The target is the bacterial UPF0102 protein A3H39_06970.

Target sequence: MPVVKGHRQAVGRRGEAAARAFLERRGVRILVENFACAAGEIDLVGRDGNTLIFVEVKARTSAAFGPPHLAVHRQKQHQIVRAAQWYLAEQRTPEVACRFDVLAVTFPEDGGGPRIEWVQDAFPAEGVRVW

Starting minibinder sequence: SEWERLIRELERGVEKLERGELESPEVRALMRLLDRLHRLAKASDQREEYMRRLLEQIDRFLPALLAFERREKRRARRRNQ

A model of the two together, with the target as the first chain:
Amino acid sequence: MPVVKGHRQAVGRRGEAAARAFLERRGVRILVENFACAAGEIDLVGRDGNTLIFVEVKARTSAAFGPPHLAVHRQKQHQIVRAAQWYLAEQRTPEVACRFDVLAVTFPEDGGGPRIEWVQDAFPAEGVRVW
Amino acid sequence: SEWERLIRELERGVEKLERGELESPEVRALMRLLDRLHRLAKASDQREEYMRRLLEQIDRFLPALLAFERREKRRARRRNQ
């Protein structure tokens, strides 16, 4: 059966909120939520110590009992990298270490709290190596 | 139209960037122009066509921006030494 549109949007918003809270509890300073530009979109931009991180949030409801699927399709990786280049050019940032992370947020169907897996350096920064 | 005037301005700016003829203020102005065109496209009843034309220019812009950023990073390091 197809998923109702409002349900998937609600899961996505819950996932992003959970991801933000998770990162903040671990000392990450969130700089921007839902960054958008002509080149693409980034769910969260934050600072993890001296490293600028660009975070993709993958949220789902699932009875999954194995590891989450953490892969980001190559086309999406390119979009995120393009948006990151745009962000950095706007900030006129000096040389700064950058990283692309994934947070997988799973809301179990039984109503338990979300399970979050943080994959640091989840995909390469092809085209952003100038950092 | 405003769209047609601005998209032609963008095309000219992207050509200059590709030739290495722009400096930081001009590149930032080009980025603001891209953002303005993006907003105009999203608000237009011709959204799909305007977005397609804009994306064609973005595909040229981003490689040129990368080259520009590499030059600026090298300049910044020399100023800080």

All structures here are computed rather than measured, so read every effect on binding as a prediction.

## Mutant 1: I58S

I58, on the binder's third helix, rests against target A38 and A39. Changing it to serine gives a large loss in predicted affinity. No reliable binding pose emerges, perhaps because a hydroxyl is poorly suited to this nonpolar patch. The starting sequence remains the working design.

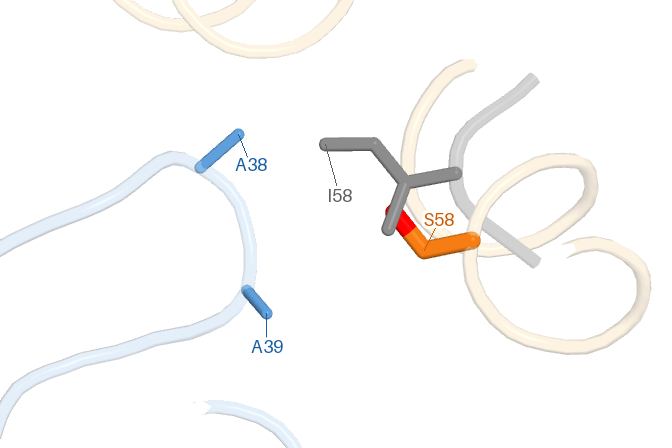
I58S near target A38 and A39, with the old side chain gray, the new one orange and target residues blue. In every panel, a dashed line is a polar contact in that particular model; the description keeps to bonds found in a majority of the models.

## Mutant 2: L66H

Binder L66, also on helix 3, grazes target G127 and V130. L66H is classed as roughly neutral for predicted affinity. The histidine lies against target R129 and W131, but these contacts bring no clear advantage, and leucine stays.

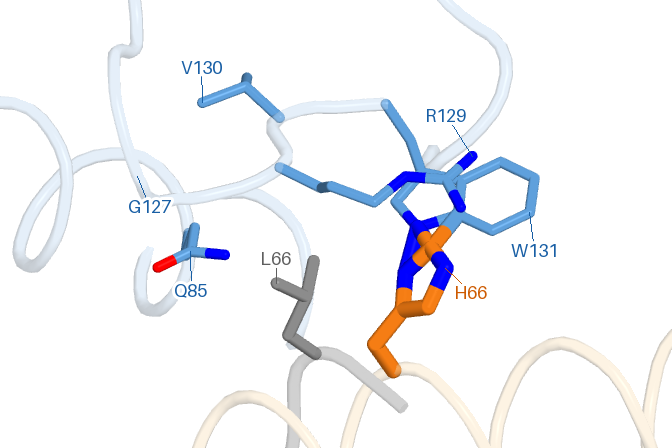
L66H with target Q85, G127, R129, V130 and W131.

## Mutant 3: I58Y

Tyrosine replaces binder I58 beside target A38 and A39. The predicted effect on binding, judged against the working design, is a large reduction. The complex cannot be modeled with confidence, and the ring may be too bulky for the site.

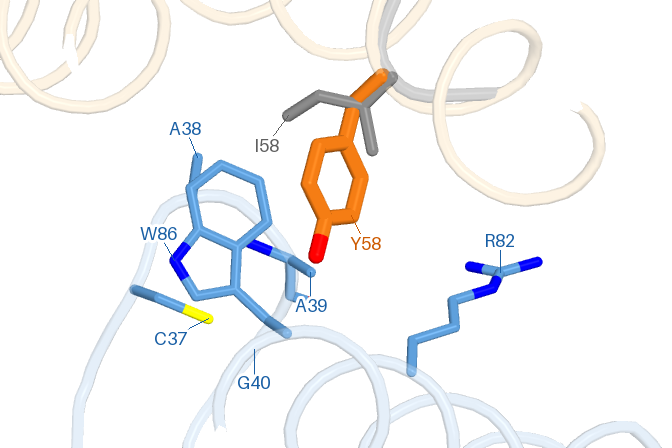
I58Y overlaid on the earlier pose, near target A38, A39, R82 and W86.

## Mutant 4: S24D

Binder S24, on helix 2, has no consistent contact with the target. The thing to know about S24D is that it is predicted to strengthen the interaction. The aspartate forms a salt bridge with target R92, and binder R28 gains a hydrogen bond to the backbone of target A89. A negative charge probably helps where these two arginines approach each other. S24D enters the working design.

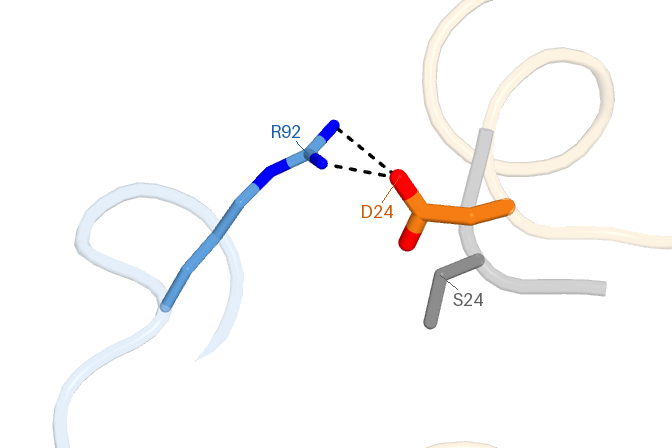
S24D with target R92.

## Mutant 5: I58W

This mutant exchanges binder I58, the neighbor of target A38 and A39, for tryptophan. With I58W in place, the binder is expected to bind much worse. As with tyrosine, no dependable pose is found, which again suggests too little room for an aromatic ring.

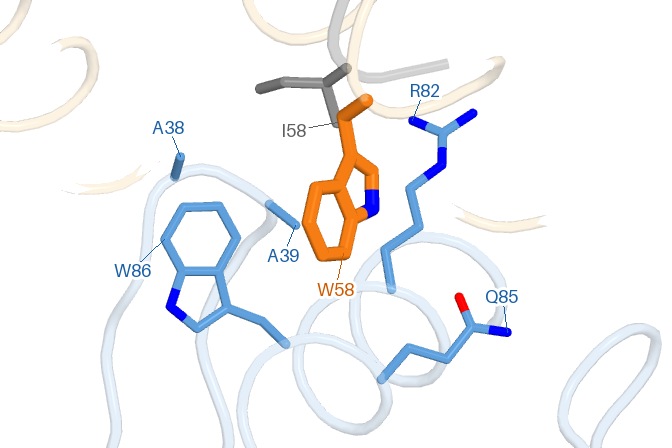
I58W with target A38, A39, R82, Q85 and W86.

## Mutant 6: D35E

Binder D35, on helix 2, hydrogen-bonds to the backbone of target A38 and sits near the like charge of target E90. D35E brings a gain in predicted affinity. Glutamate keeps the hydrogen bond and packs against target C37, A38 and W86, likely helped by its extra methylene. Elsewhere, binder E69 gains contact with target P94 and a salt bridge to R92. The change is kept.

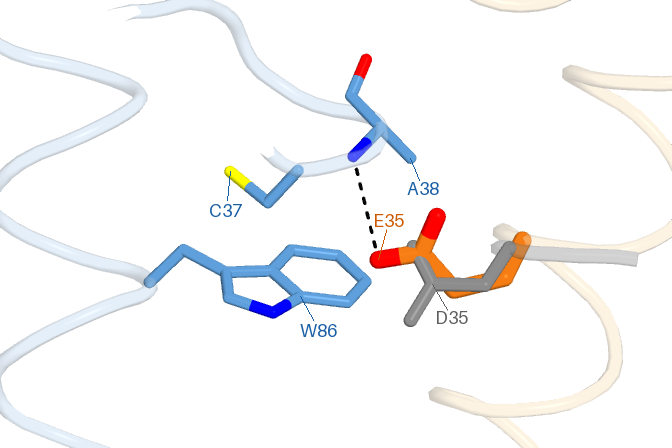
D35E with target C37, A38 and W86.

## Mutant 7: R28A

Binder R28, on helix 2, hydrogen-bonds to the target's A89 backbone and leans on target R92 despite their shared charge. R28A is classed as strongly reducing predicted affinity. Alanine makes no lasting contact, and binder E69 loses its hold on target A89 and R92. The arginine's contacts apparently outweigh any repulsion, so it stays.

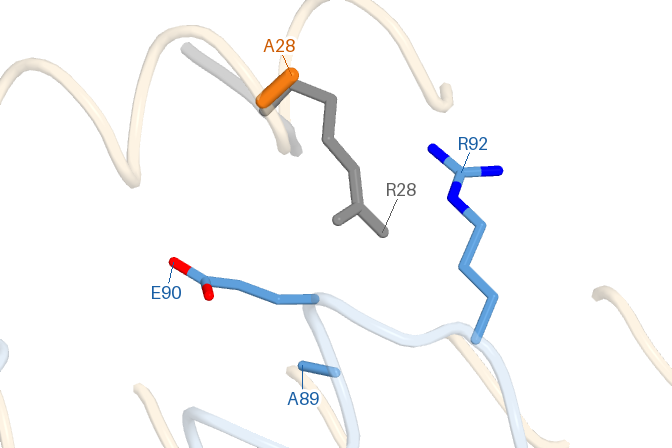
R28A with target A89, E90 and R92.

## Mutant 8: L66P

Binder L66 now rests on target V130 and W131. The predicted effect of L66P, relative to the working design, is about neutral. Proline has no stable target contact and the pose shifts: binder M31 gains contact with target A89, while binder L65 and E69 lose it. Proline usually strains a helix, and the contacts do not explain this tolerance. The change is not kept.

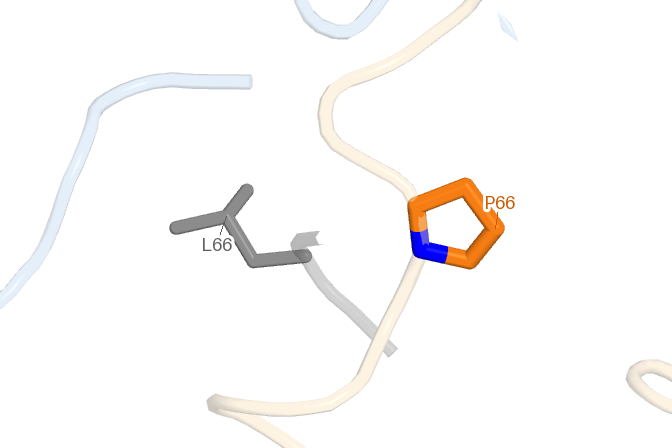
L66P, with the old binder overlaid on the new pose and no target residue close enough to draw.

## Mutant 9: L34K

Binder L34, on helix 2, lies against target W86. L34K is predicted to weaken the interaction greatly. The mutant has no convincing pose, plausibly because burying a charge in place of leucine is costly.

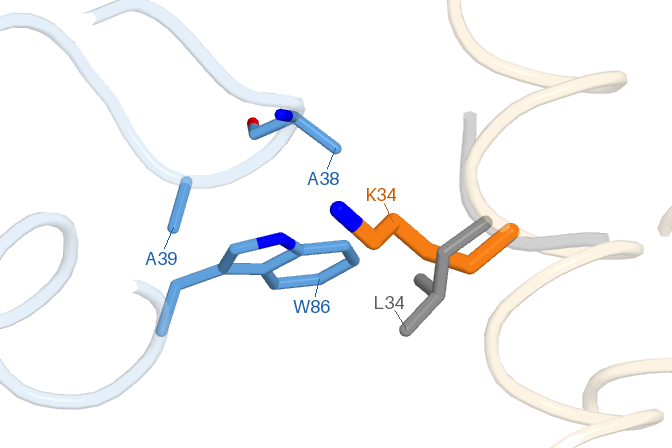
L34K overlaid on the earlier pose, near target A38, A39 and W86.

## Mutant 10: I58A

In the working design, I58 contacts target A39. With alanine there, the binder is expected to bind better. A58 only brushes target R82, but binder L66 gains contact with target L88, and binder R70 hydrogen-bonds to the target's P94 backbone. Binder E35 meanwhile lets go of target A38. Given the losses with serine, tyrosine and tryptophan, a side chain both small and nonpolar may let helix 3 settle better. I58A is carried forward.

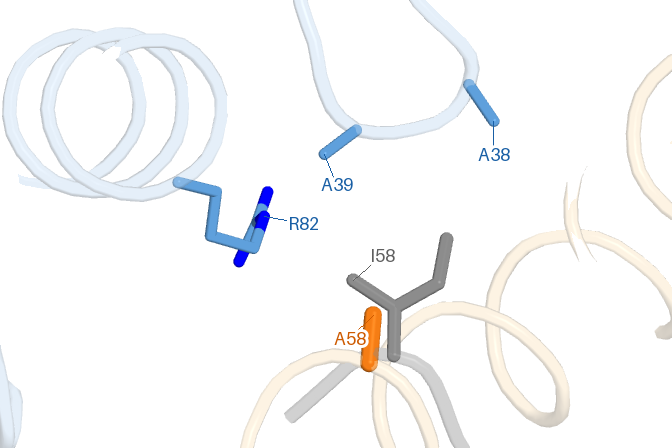
I58A with target A38, A39 and R82.

## Mutant 11: L62S and R70W

On helix 3, binder L62 touches target R82, Q85 and W86, while binder R70 lies along target P94 and W131 and hydrogen-bonds to their backbones. L62S with R70W gives a large loss in predicted affinity, with no reliable pose. Lost leucine packing or lost hydrogen bonds could be responsible, but the pair does not separate them.

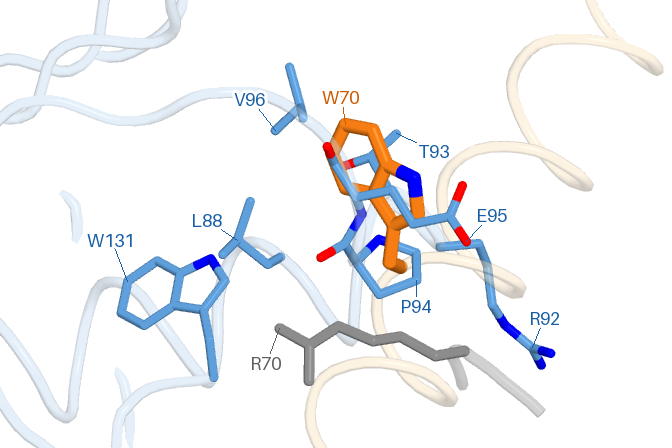
R70W overlaid on the earlier pose, near target L88, P94, E95 and W131.

## Mutant 12: E35A

Binder E35 now contacts target W86 and is close to the negative charge of target E90. The prediction classes E35A as strongly affinity-reducing. No trustworthy pose results, suggesting that the longer side chain's reach matters more than relief from repulsion.

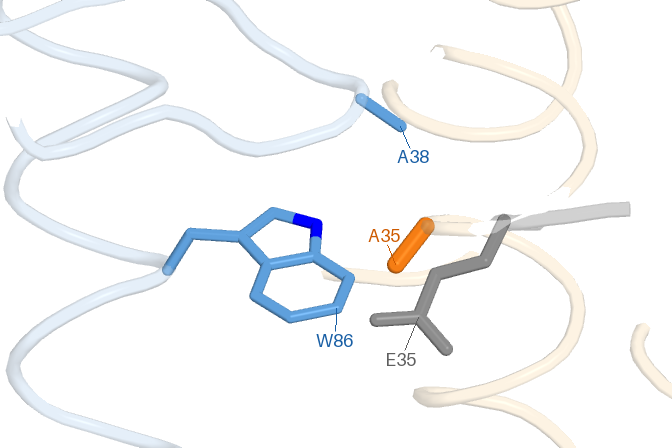
E35A with target A38 and W86.

## Mutant 13: L65E and E69K

Binder L65 and E69, on helix 3, both touch target A89, and E69 also meets target P94 and forms a salt bridge with R92. The predicted effect of L65E with E69K is a large reduction in binding. The pose becomes uncertain. One change puts charge on a nonpolar contact and the other reverses the charge facing an arginine, so either could be harmful.

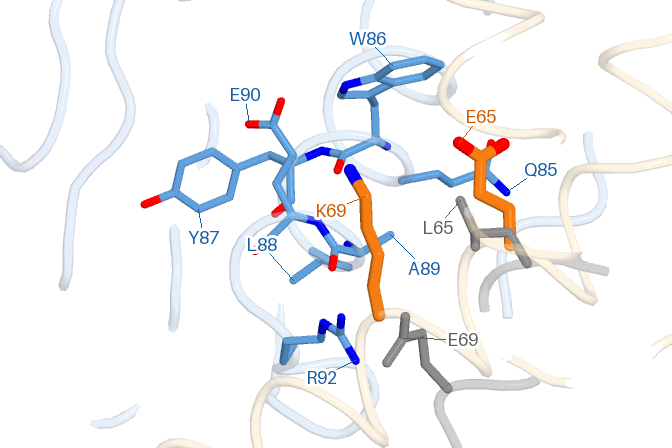
L65E and E69K overlaid on the earlier pose, near target W86, A89, E90 and R92.

## Mutant 14: D24A

Binder D24 pairs with target R92 in a salt bridge. The thing to know about D24A is that it is predicted to weaken the interaction severely. The binder can no longer be placed confidently. Since aspartate outperforms both serine and alanine, its charge is probably what counts.

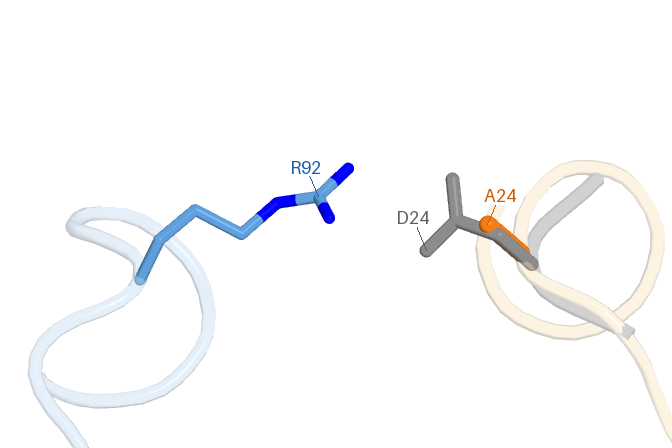
D24A overlaid on the earlier pose, near target R92.

## Mutant 15: P63Q

Binder P63, on helix 3, makes only glancing contact with target Q85 and R129. With P63Q in place, the binder is expected to bind worse. Glutamine finds no steady partner. Binder M31 and E35 gain contacts, but binder L55, L65 and L66 lose theirs with target R82, A89 and Q85, respectively. Proline may shape helix 3 to suit this surface, and it stays.

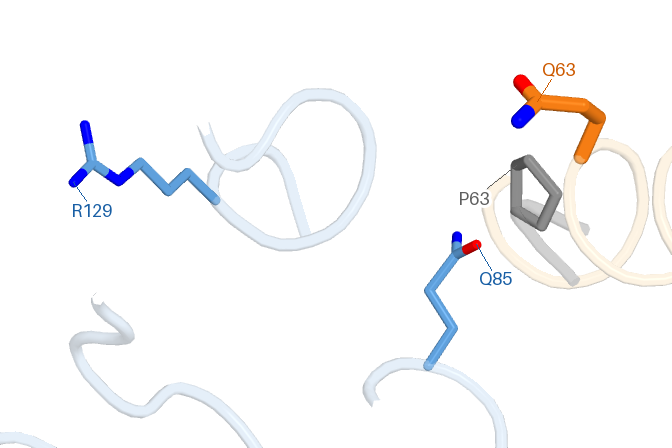
P63Q with target Q85 and R129.

## Mutant 16: M31F

Binder M31, on helix 2, sits against target W86. M31F produces a large loss in predicted affinity and leaves no dependable pose. In these surroundings, a rigid ring may not fit where flexible methionine does.

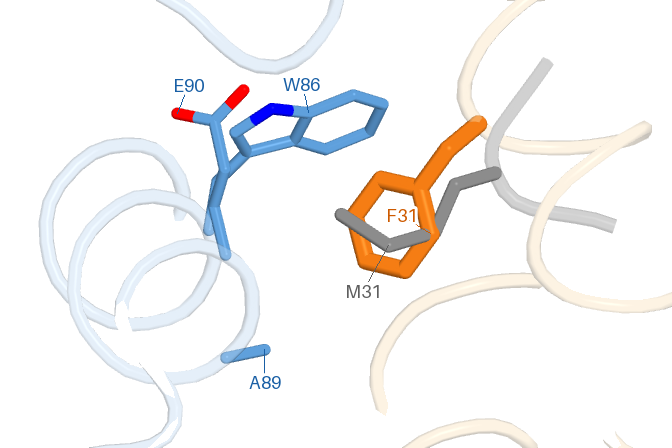
M31F with target W86, A89 and E90.

## Mutant 17: R28M

Binder R28 still bonds to the target's A89 backbone and touches target R92. R28M is classed as sharply lowering predicted affinity, and no clear pose emerges. Methionine offers length but cannot donate that hydrogen bond, which may explain the loss.

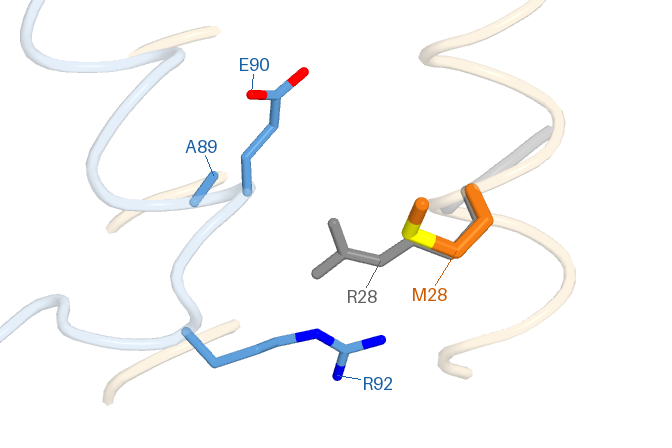
R28M overlaid on the earlier pose, near target A89, E90 and R92.

## Mutant 18: R28W

Tryptophan replaces the same binder arginine beside target A89 and R92. Against the working design, the predicted effect is a large reduction in binding, with the pose unresolved. Together with alanine and methionine, this suggests that nonpolar side chains, small or large, cannot stand in for arginine's polar tip.

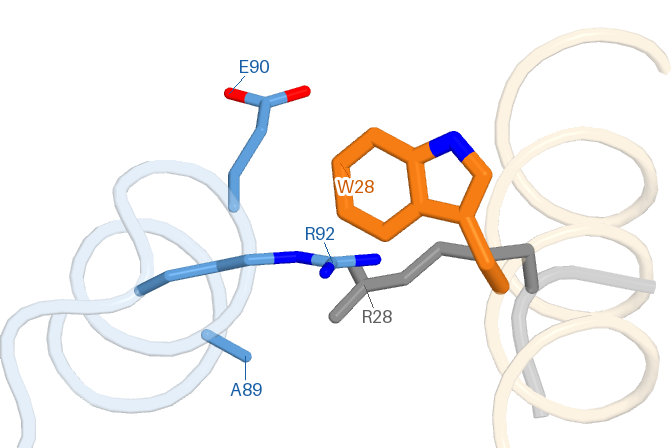
R28W with target A89, E90 and R92.

## Mutant 19: M31F and L65A

Binder M31 contacts target W86, and binder L65 contacts target A89. Together, M31F and L65A are predicted to strengthen the interaction. F31 covers both W86 and A89, while A65 only skims A89. Binder E35 regains its hydrogen bond to target A38, though binder R28 and R70 lose theirs to target A89 and P94.

Because M31F alone fares so poorly, shortening residue 65 probably makes room for the ring. L65A is not tested alone, so its own contribution is unknown. Both changes are kept.

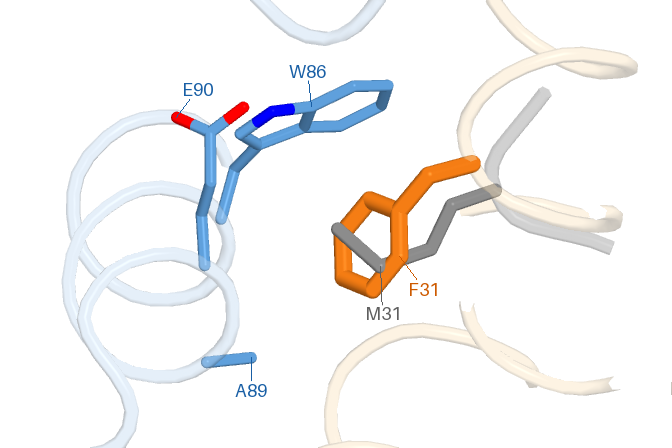
M31F with target W86, A89 and E90.

## What the target wants

The best design of the series carries S24D, M31F, D35E, I58A and L65A. It is predicted to bind far better than the start, and its interface is modeled with confidence.

Final sequence: SEWERLIRELERGVEKLERGELEDPEVRALFRLLERLHRLAKASDQREEYMRRLLEQADRFLPAALAFERREKRRARRRNQ

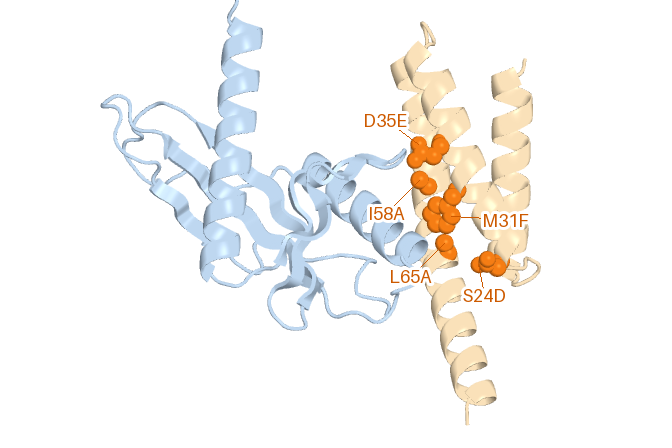
The final complex, with the target pale blue, the binder pale orange and side chains that differ from the start as orange spheres.

The predictions favor a nonpolar core around target W86 and A89, supplied by binder F31, L34, L62 and L66, of which position 66 tolerates substitution. Size needs balancing: phenylalanine at 31 is favored only alongside alanine at 65, and alanine is the best residue tried at 58.

Around this core, they favor binder D24 and E69 pairing with target R92, and binder E35 reaching target W86 and the A38 backbone. Binder D59 and R77 add modeled salt bridges to target R82 and E95, though neither is varied. Arginine is preferred at binder position 28, although its hydrogen bond is absent from the final model, and proline is preferred to glutamine at 63.

The predictions argue against serine or large aromatic rings at binder position 58, lysine at 34, nonpolar replacements at 28 and alanine at 24 or 35. They also disfavor the paired changes L62S with R70W and L65E with E69K.